Side-chain changes in a minibinder against a CopC domain-containing protein

The binder covers a surface of the target built mostly from β-strands and their adjoining loops, where nonpolar and charged side chains lie close together. The target is a CopC domain-containing protein from Halomonadaceae, and the binder is a helical miniprotein of 76 residues. All structures and binding effects described here are computed, and none has been measured.

Target sequence: MVALVLALSLLSQTLWAHAHITDTHPPDGALLEQAPDTLVLQFDSPIRITQFDVSGPQGAVELSEDPTGPLAEEHTAMPAAALKAGDYQVVWRGIAEDGHTMSGDYRFTIQE

Starting binder sequence: SNAARRAAATQEMWDLLYDYGQKYADREEYADIFLEAEFRLDLLKADDGLNADQFKRKLRKIRDDFLRAVEEMLAQ

Structure prediction before any mutation:
Amino acid sequence: MVALVLALSLLSQTLWAHAHITDTHPPDGALLEQAPDTLVLQFDSPIRITQFDVSGPQGAVELSEDPTGPLAEEHTAMPAAALKAGDYQVVWRGIAEDGHTMSGDYRFTIQE
Amino acid sequence: SNAARRAAATQEMWDLLYDYGQKYADREEYADIFLEAEFRLDLLKADDGLNADQFKRKLRKIRDDFLRAVEEMLAQ
């Protein structure tokens, strides 16, 4: 009886299509000595990123590689040029496998 | 470039799906409508043989079929 209930609970969790963010790079709130080469979102299930906007001290940051399009658990973006010192914000939106929407943001600061 | 235009047009469709998901994703019928559109978009993006006009026509069809299916869902 208990084993069957636990198995059904695990199956129920596999029916959830909501993707929760589990980690970012840089970590949210990070104070960095060096500019990151990549920006990363990690999720606990597949999601398709539909918006990924980065802003910094000179306004919108251009990306040479952005994470939009693929259905994946990890999404990577690359700035087109090295990020200068200052405060940054990343705003993102995504759609899980079943059409449910997610959004969020995170911030980091690059020191002189 | 044509690749940048294809990416921009595809992005607009994903933005539409995001907006409709905010309104309707909790409706039982919406999941199938979304999955059909997503499947067709993935096939379209993988079709390297399309010129710009063919791509645009197929994308418009996917969008129009999606919107029609949502309208039918709402009419029930």

Each mutant is made from, and compared with, the best design so far, called the reference. Changes are always in the binder.

D42Y replaces an aspartate on helix 2 that forms a salt bridge with target R48. The change is predicted to weaken binding. No reliable bound arrangement emerges, but tyrosine cannot supply the negative charge, which is a likely cause.

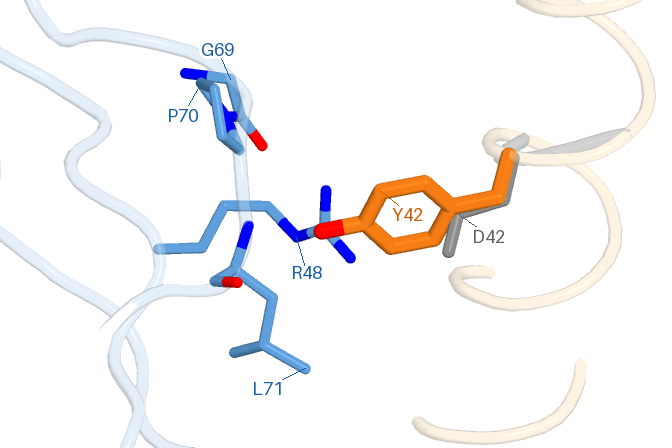
D42Y on the reference pose, with the old side chain in gray, the new one in orange and target R48, G69, P70 and L71 in blue. These views use one predicted model apiece and draw its polar contacts as dashes; only those that persist from model to model count as bonds in the text.

On helix 1, L17V shortens a leucine that only grazes target I95. This mutant is a poorer predicted binder, and its placement is uncertain. So marginal a contact explains little, though valine's low helix propensity may contribute.

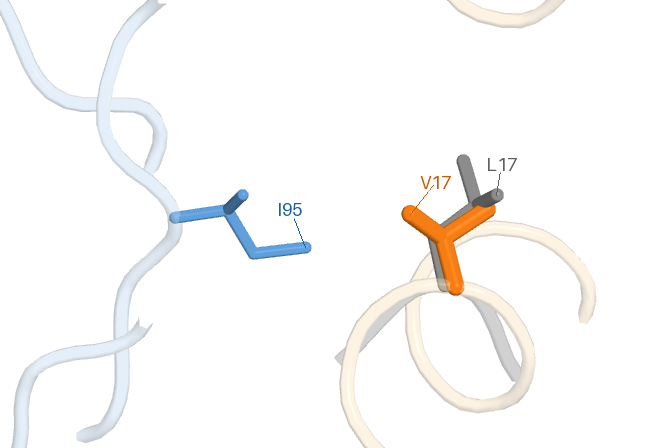
L17V on the reference pose, beside target I95.

W14Y alters the helix 1 tryptophan that rests against target R48 and T50. The mutant is predicted to bind worse. Its contacts cannot be assigned with confidence; the smaller ring may cover too little of this patch to hold the starting interface together.

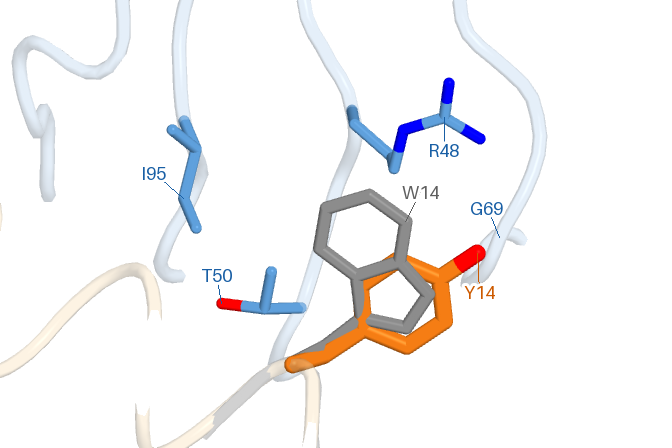
W14Y on the reference pose, with target R48, T50, G69 and I95.

F34V removes an aromatic ring on helix 2 that lies against target I95, D98 and G99. The change is predicted to be damaging and leaves the complex poorly defined. Valine is probably too short to reach across this strand and loop.

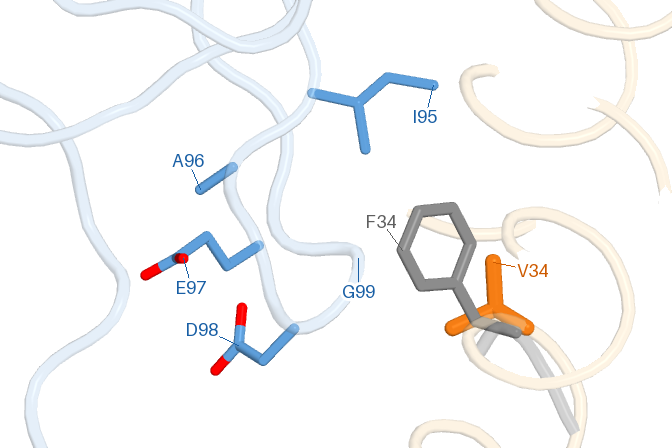
F34V on the reference pose, facing target I95 through G99.

F34H offers the same target residues a histidine in place of the phenylalanine. It is predicted to weaken binding, again without a dependable model of the complex. Together with valine, this smaller, more polar ring suggests that the site needs both size and hydrophobicity.

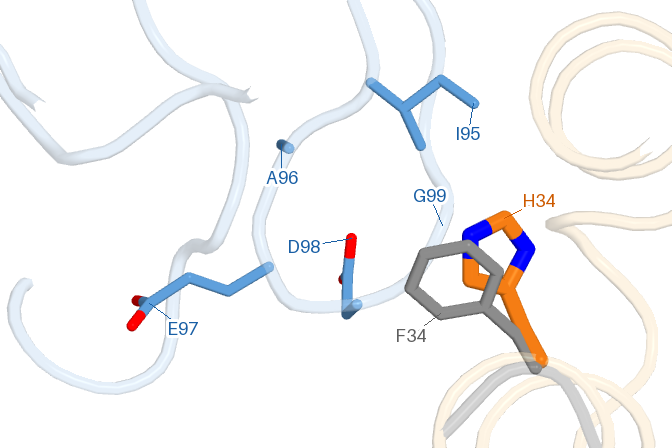
F34H on the reference pose, facing target I95 through G99.

Y18S+L35N changes both helices: Y18 sits on target R93, G94, I95 and T101, while L35 just brushes target E97. The double mutant is predicted to bind worse and cannot be placed reliably. Loss of the broad aromatic contact is a plausible cause, but the two effects are not separated here.

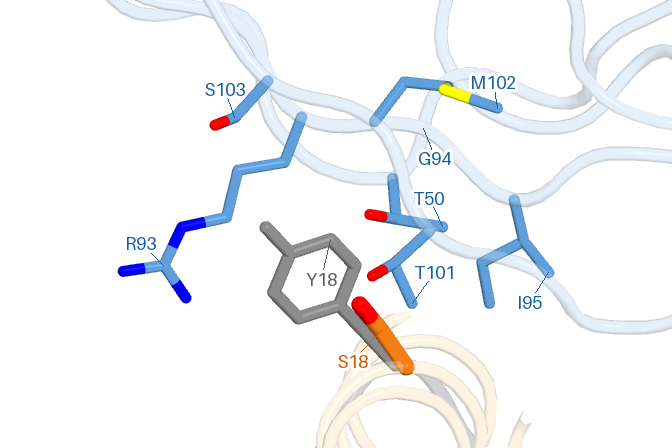
Y18S on the reference pose, with target residues including R93, G94, I95 and T101.

A31N enlarges a helix 2 alanine in glancing contact with target D98. The result is a poorer predicted binder with no well-defined orientation. Asparagine may crowd the target loop, and it also favors helices less than alanine does.

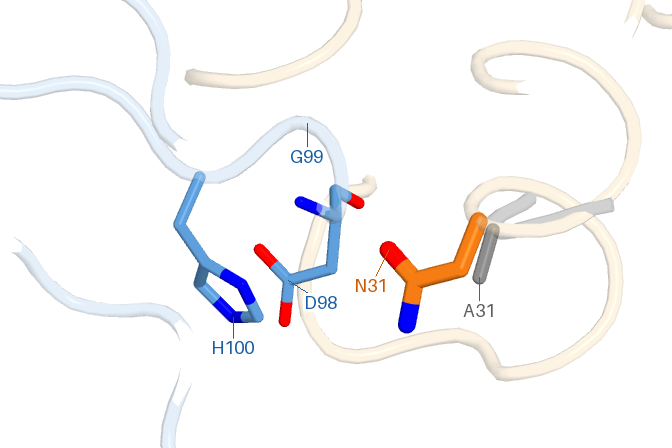
A31N on the reference pose, near target D98, G99 and H100.

L35N now appears alone, replacing the leucine at the edge of target E97. It is predicted to be damaging, and its contacts remain unresolved. A short polar side chain may destabilize the helix while offering the glutamate little. The earlier double mutant therefore cannot establish the cost of Y18S.

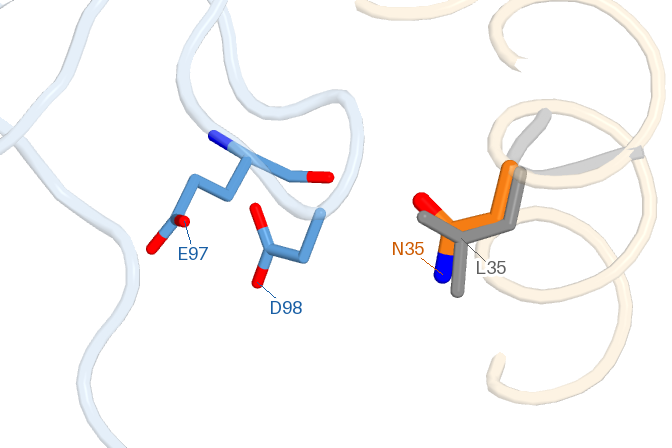
L35N on the reference pose, near target E97 and D98.

D42Q substitutes a neutral amide for the aspartate paired with target R48. The mutant is predicted to bind worse, with no trustworthy bound structure. Since neither glutamine nor tyrosine stands in for aspartate, the charge is probably what matters.

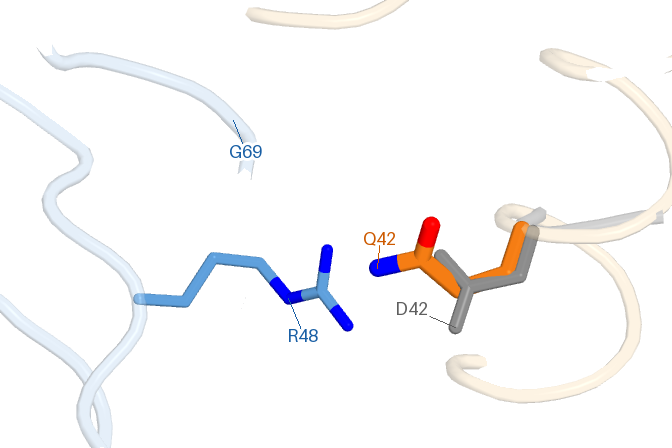
D42Q on the reference pose, with target R48 and G69.

Y18F takes the hydroxyl off the ring that covers target R93, G94, I95 and T101. The change is predicted to strengthen binding, and this mutant becomes the reference. Phenylalanine touches the same residues, so the contacts alone do not explain the gain. It may avoid the cost of partly burying a hydroxyl that has no hydrogen-bond partner.

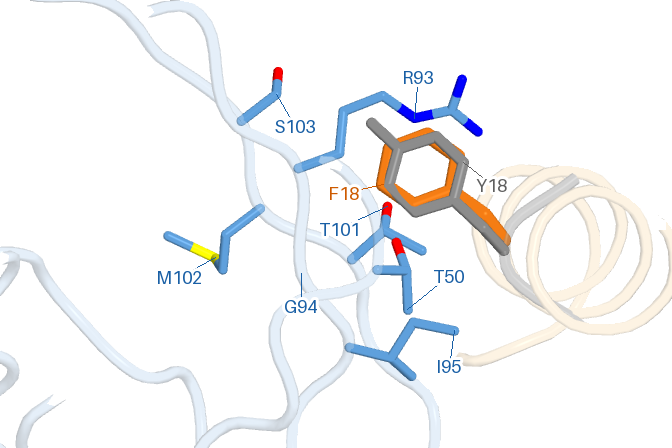
Y18F, with target residues including R93, G94, I95 and T101.

With F18 in place, G21Q adds a side chain where helix 1 skims target G99 and T101. The mutant is predicted to bind far worse. Its position on the target is uncertain, but the helix may approach so closely here that glutamine has no room.

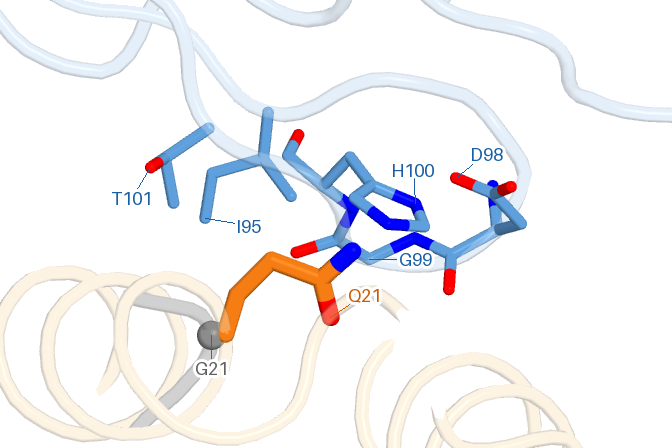
G21Q on the reference pose, with target I95 and D98 through T101.

E28P+F34Y combines a proline at a binder loop position that has no persistent target contact with a hydroxyl on the ring facing target I95, D98 and G99. The pair is predicted to be severely damaging and yields no convincing complex. Proline could distort the loop, or the hydroxyl could fit poorly against the target; neither change is tested alone.

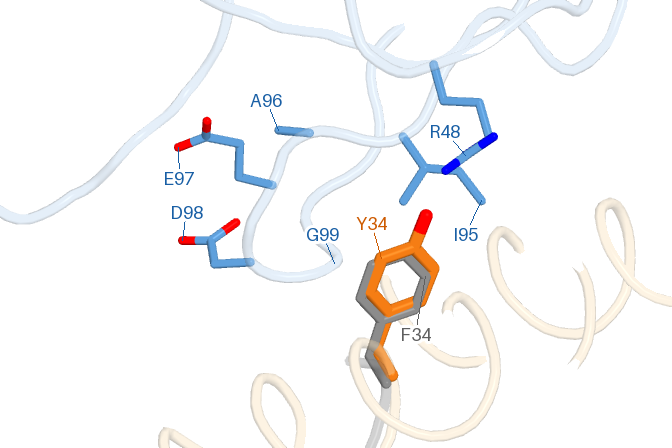
F34Y on the reference pose, with target R48 and I95 through G99.

E38I replaces a helix 2 glutamate that both lies along target R48 and forms a salt bridge with it. The mutant is a far better predicted binder and becomes the reference, now Y18F+E38I. Isoleucine keeps the packing against R48, while binder W14 gains contact with target G69 and binder Y30 with target G99. Nonpolar contact with the arginine appears to be worth more here than a charge pair, perhaps because binder D42 already supplies one.

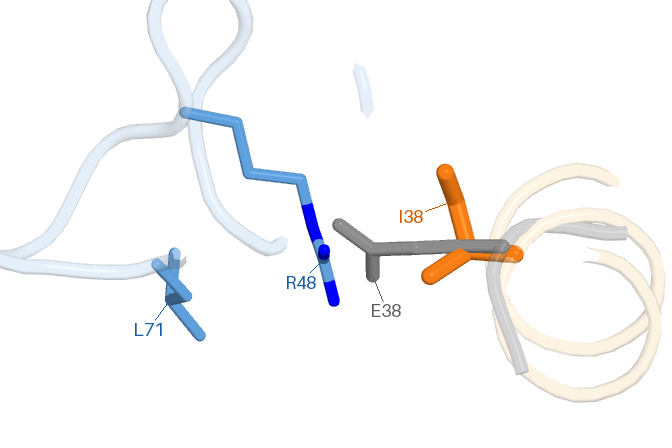
E38I, with target R48 and L71.

In F18D+D26W, the phenylalanine being replaced rests on target R93, I95, T101 and M102, and the loop aspartate hydrogen-bonds to target H100. Together the changes are predicted to weaken binding greatly. D18 hydrogen-bonds to target T50 and touches T50 and I95 but loses the rest of the ring's contacts, and W26 hardly reaches H100. The new hydrogen bond seems a poor exchange for these losses, although the share of each change is unknown.

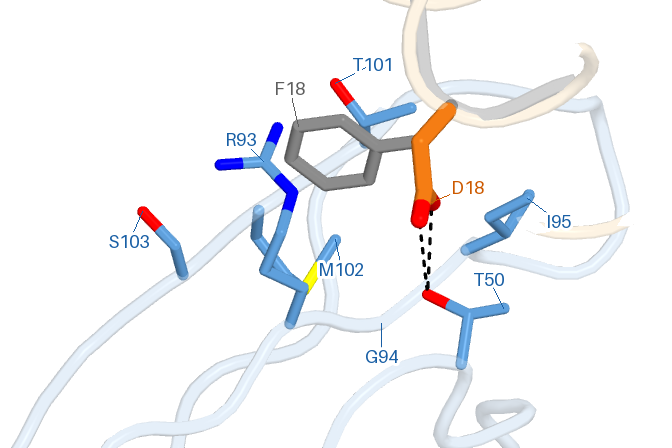
F18D, with target residues including T50, R93, I95, T101 and M102.

L35R+L41F changes two helix 2 leucines, the first lightly touching target E97 and the second making no lasting target contact. This mutant is predicted to bind better, and both changes join the reference. R35 forms a salt bridge with E97, F41 stays out of the interface, and binder K45 now lies near the like-charged target R48. The salt bridge is the likelier source of the gain, but an effect of F41 within the binder cannot be excluded.

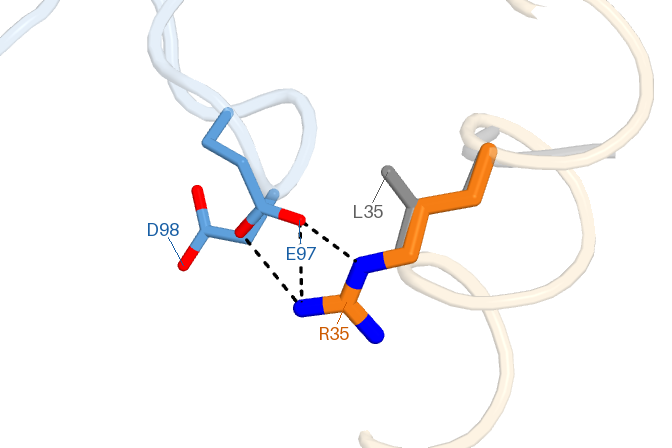
L35R, with target E97 and D98.

I38Y puts an aromatic ring in place of the isoleucine lying against target R48. The change is predicted to weaken binding. Tyrosine still contacts R48, but binder F18 loses target G94 and binder K45 moves away from R48. The bulkier side chain may shift the binder out of the fit that isoleucine allows.

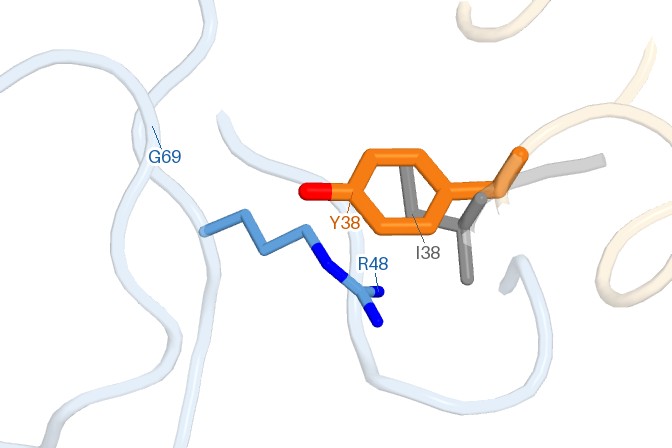
I38Y, with target R48 and G69.

L43A trims a helix 2 leucine that has no regular contact with the target. It is predicted to be tolerated, with binding about the same, and the reference is kept. Alanine also stays clear of the target, so the position probably contributes little to recognition.

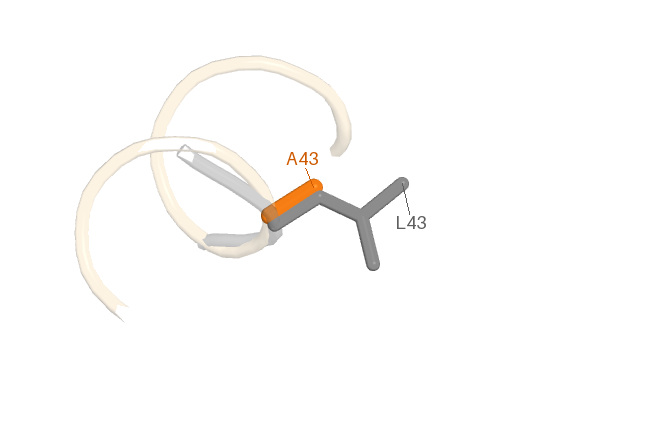
L43A, with no target residue near enough to be drawn.

W14Y+L43A pairs that same trim with replacement of the tryptophan, which now touches target R48, T50 and G69. Predicted binding is essentially unchanged, and neither change is carried forward. Y14 retains only the T50 contact. Since W14Y is predicted to be damaging in the starting design and L43A alone is neutral, the changes accumulated since may make the interface less dependent on the larger ring.

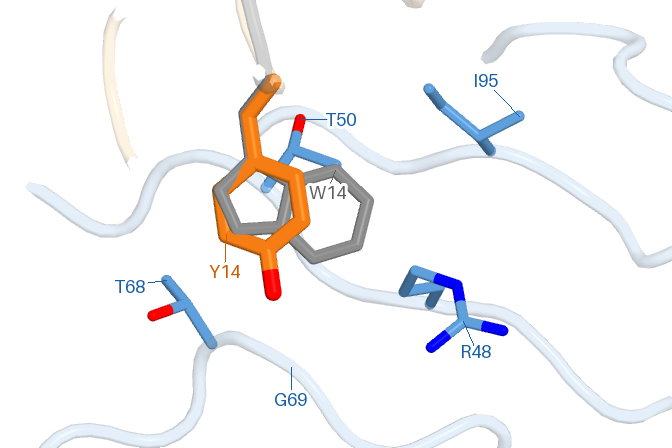
W14Y, with target R48, T50, T68, G69 and I95.

The best design overall is Y18F+L35R+E38I+L41F. It is predicted to bind far better than the starting design, and its interface is modelled with confidence.

Final binder sequence: SNAARRAAATQEMWDLLFDYGQKYADREEYADIFREAIFRFDLLKADDGLNADQFKRKLRKIRDDFLRAVEEMLAQ

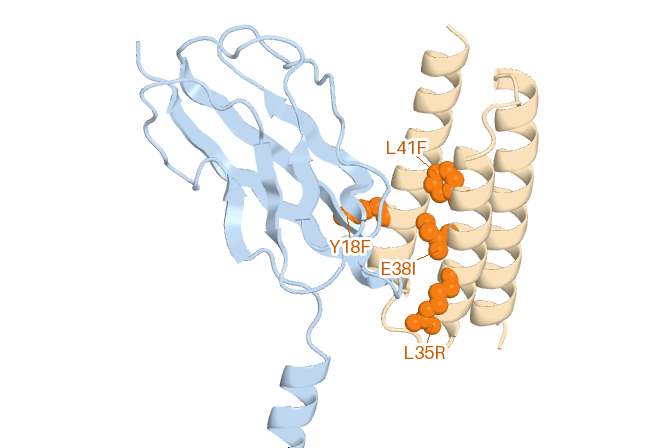
The final complex, with the target in pale blue, the binder in pale orange and the side chains that differ from the start as orange spheres.

The predictions favor a binder that lays nonpolar rings on this target around I95: phenylalanine at binder position 18, over target R93 to I95, T101 and M102, and phenylalanine at 34, against I95 and E97 to G99. Target R48 is best met by a compact hydrophobic side chain at binder position 38 and a negative charge at 42. Arginine at 35 complements target E97, although its benefit is seen only alongside L41F. Tryptophan is the safer choice at 14, with tyrosine tolerated in the improved interface. In the model, binder Q11 also hydrogen-bonds to the backbone of target T50, and binder A25 and D26 to target H100.

Within the binder, the predictions argue against enlarging G21 or A31 to an amide, placing valine at 17 or asparagine at 35, neutralizing D42, and using glutamate or tyrosine at 38. Smaller or more polar side chains are disfavored at 34, and probably also at 18, where serine and aspartate are tested only in double mutants.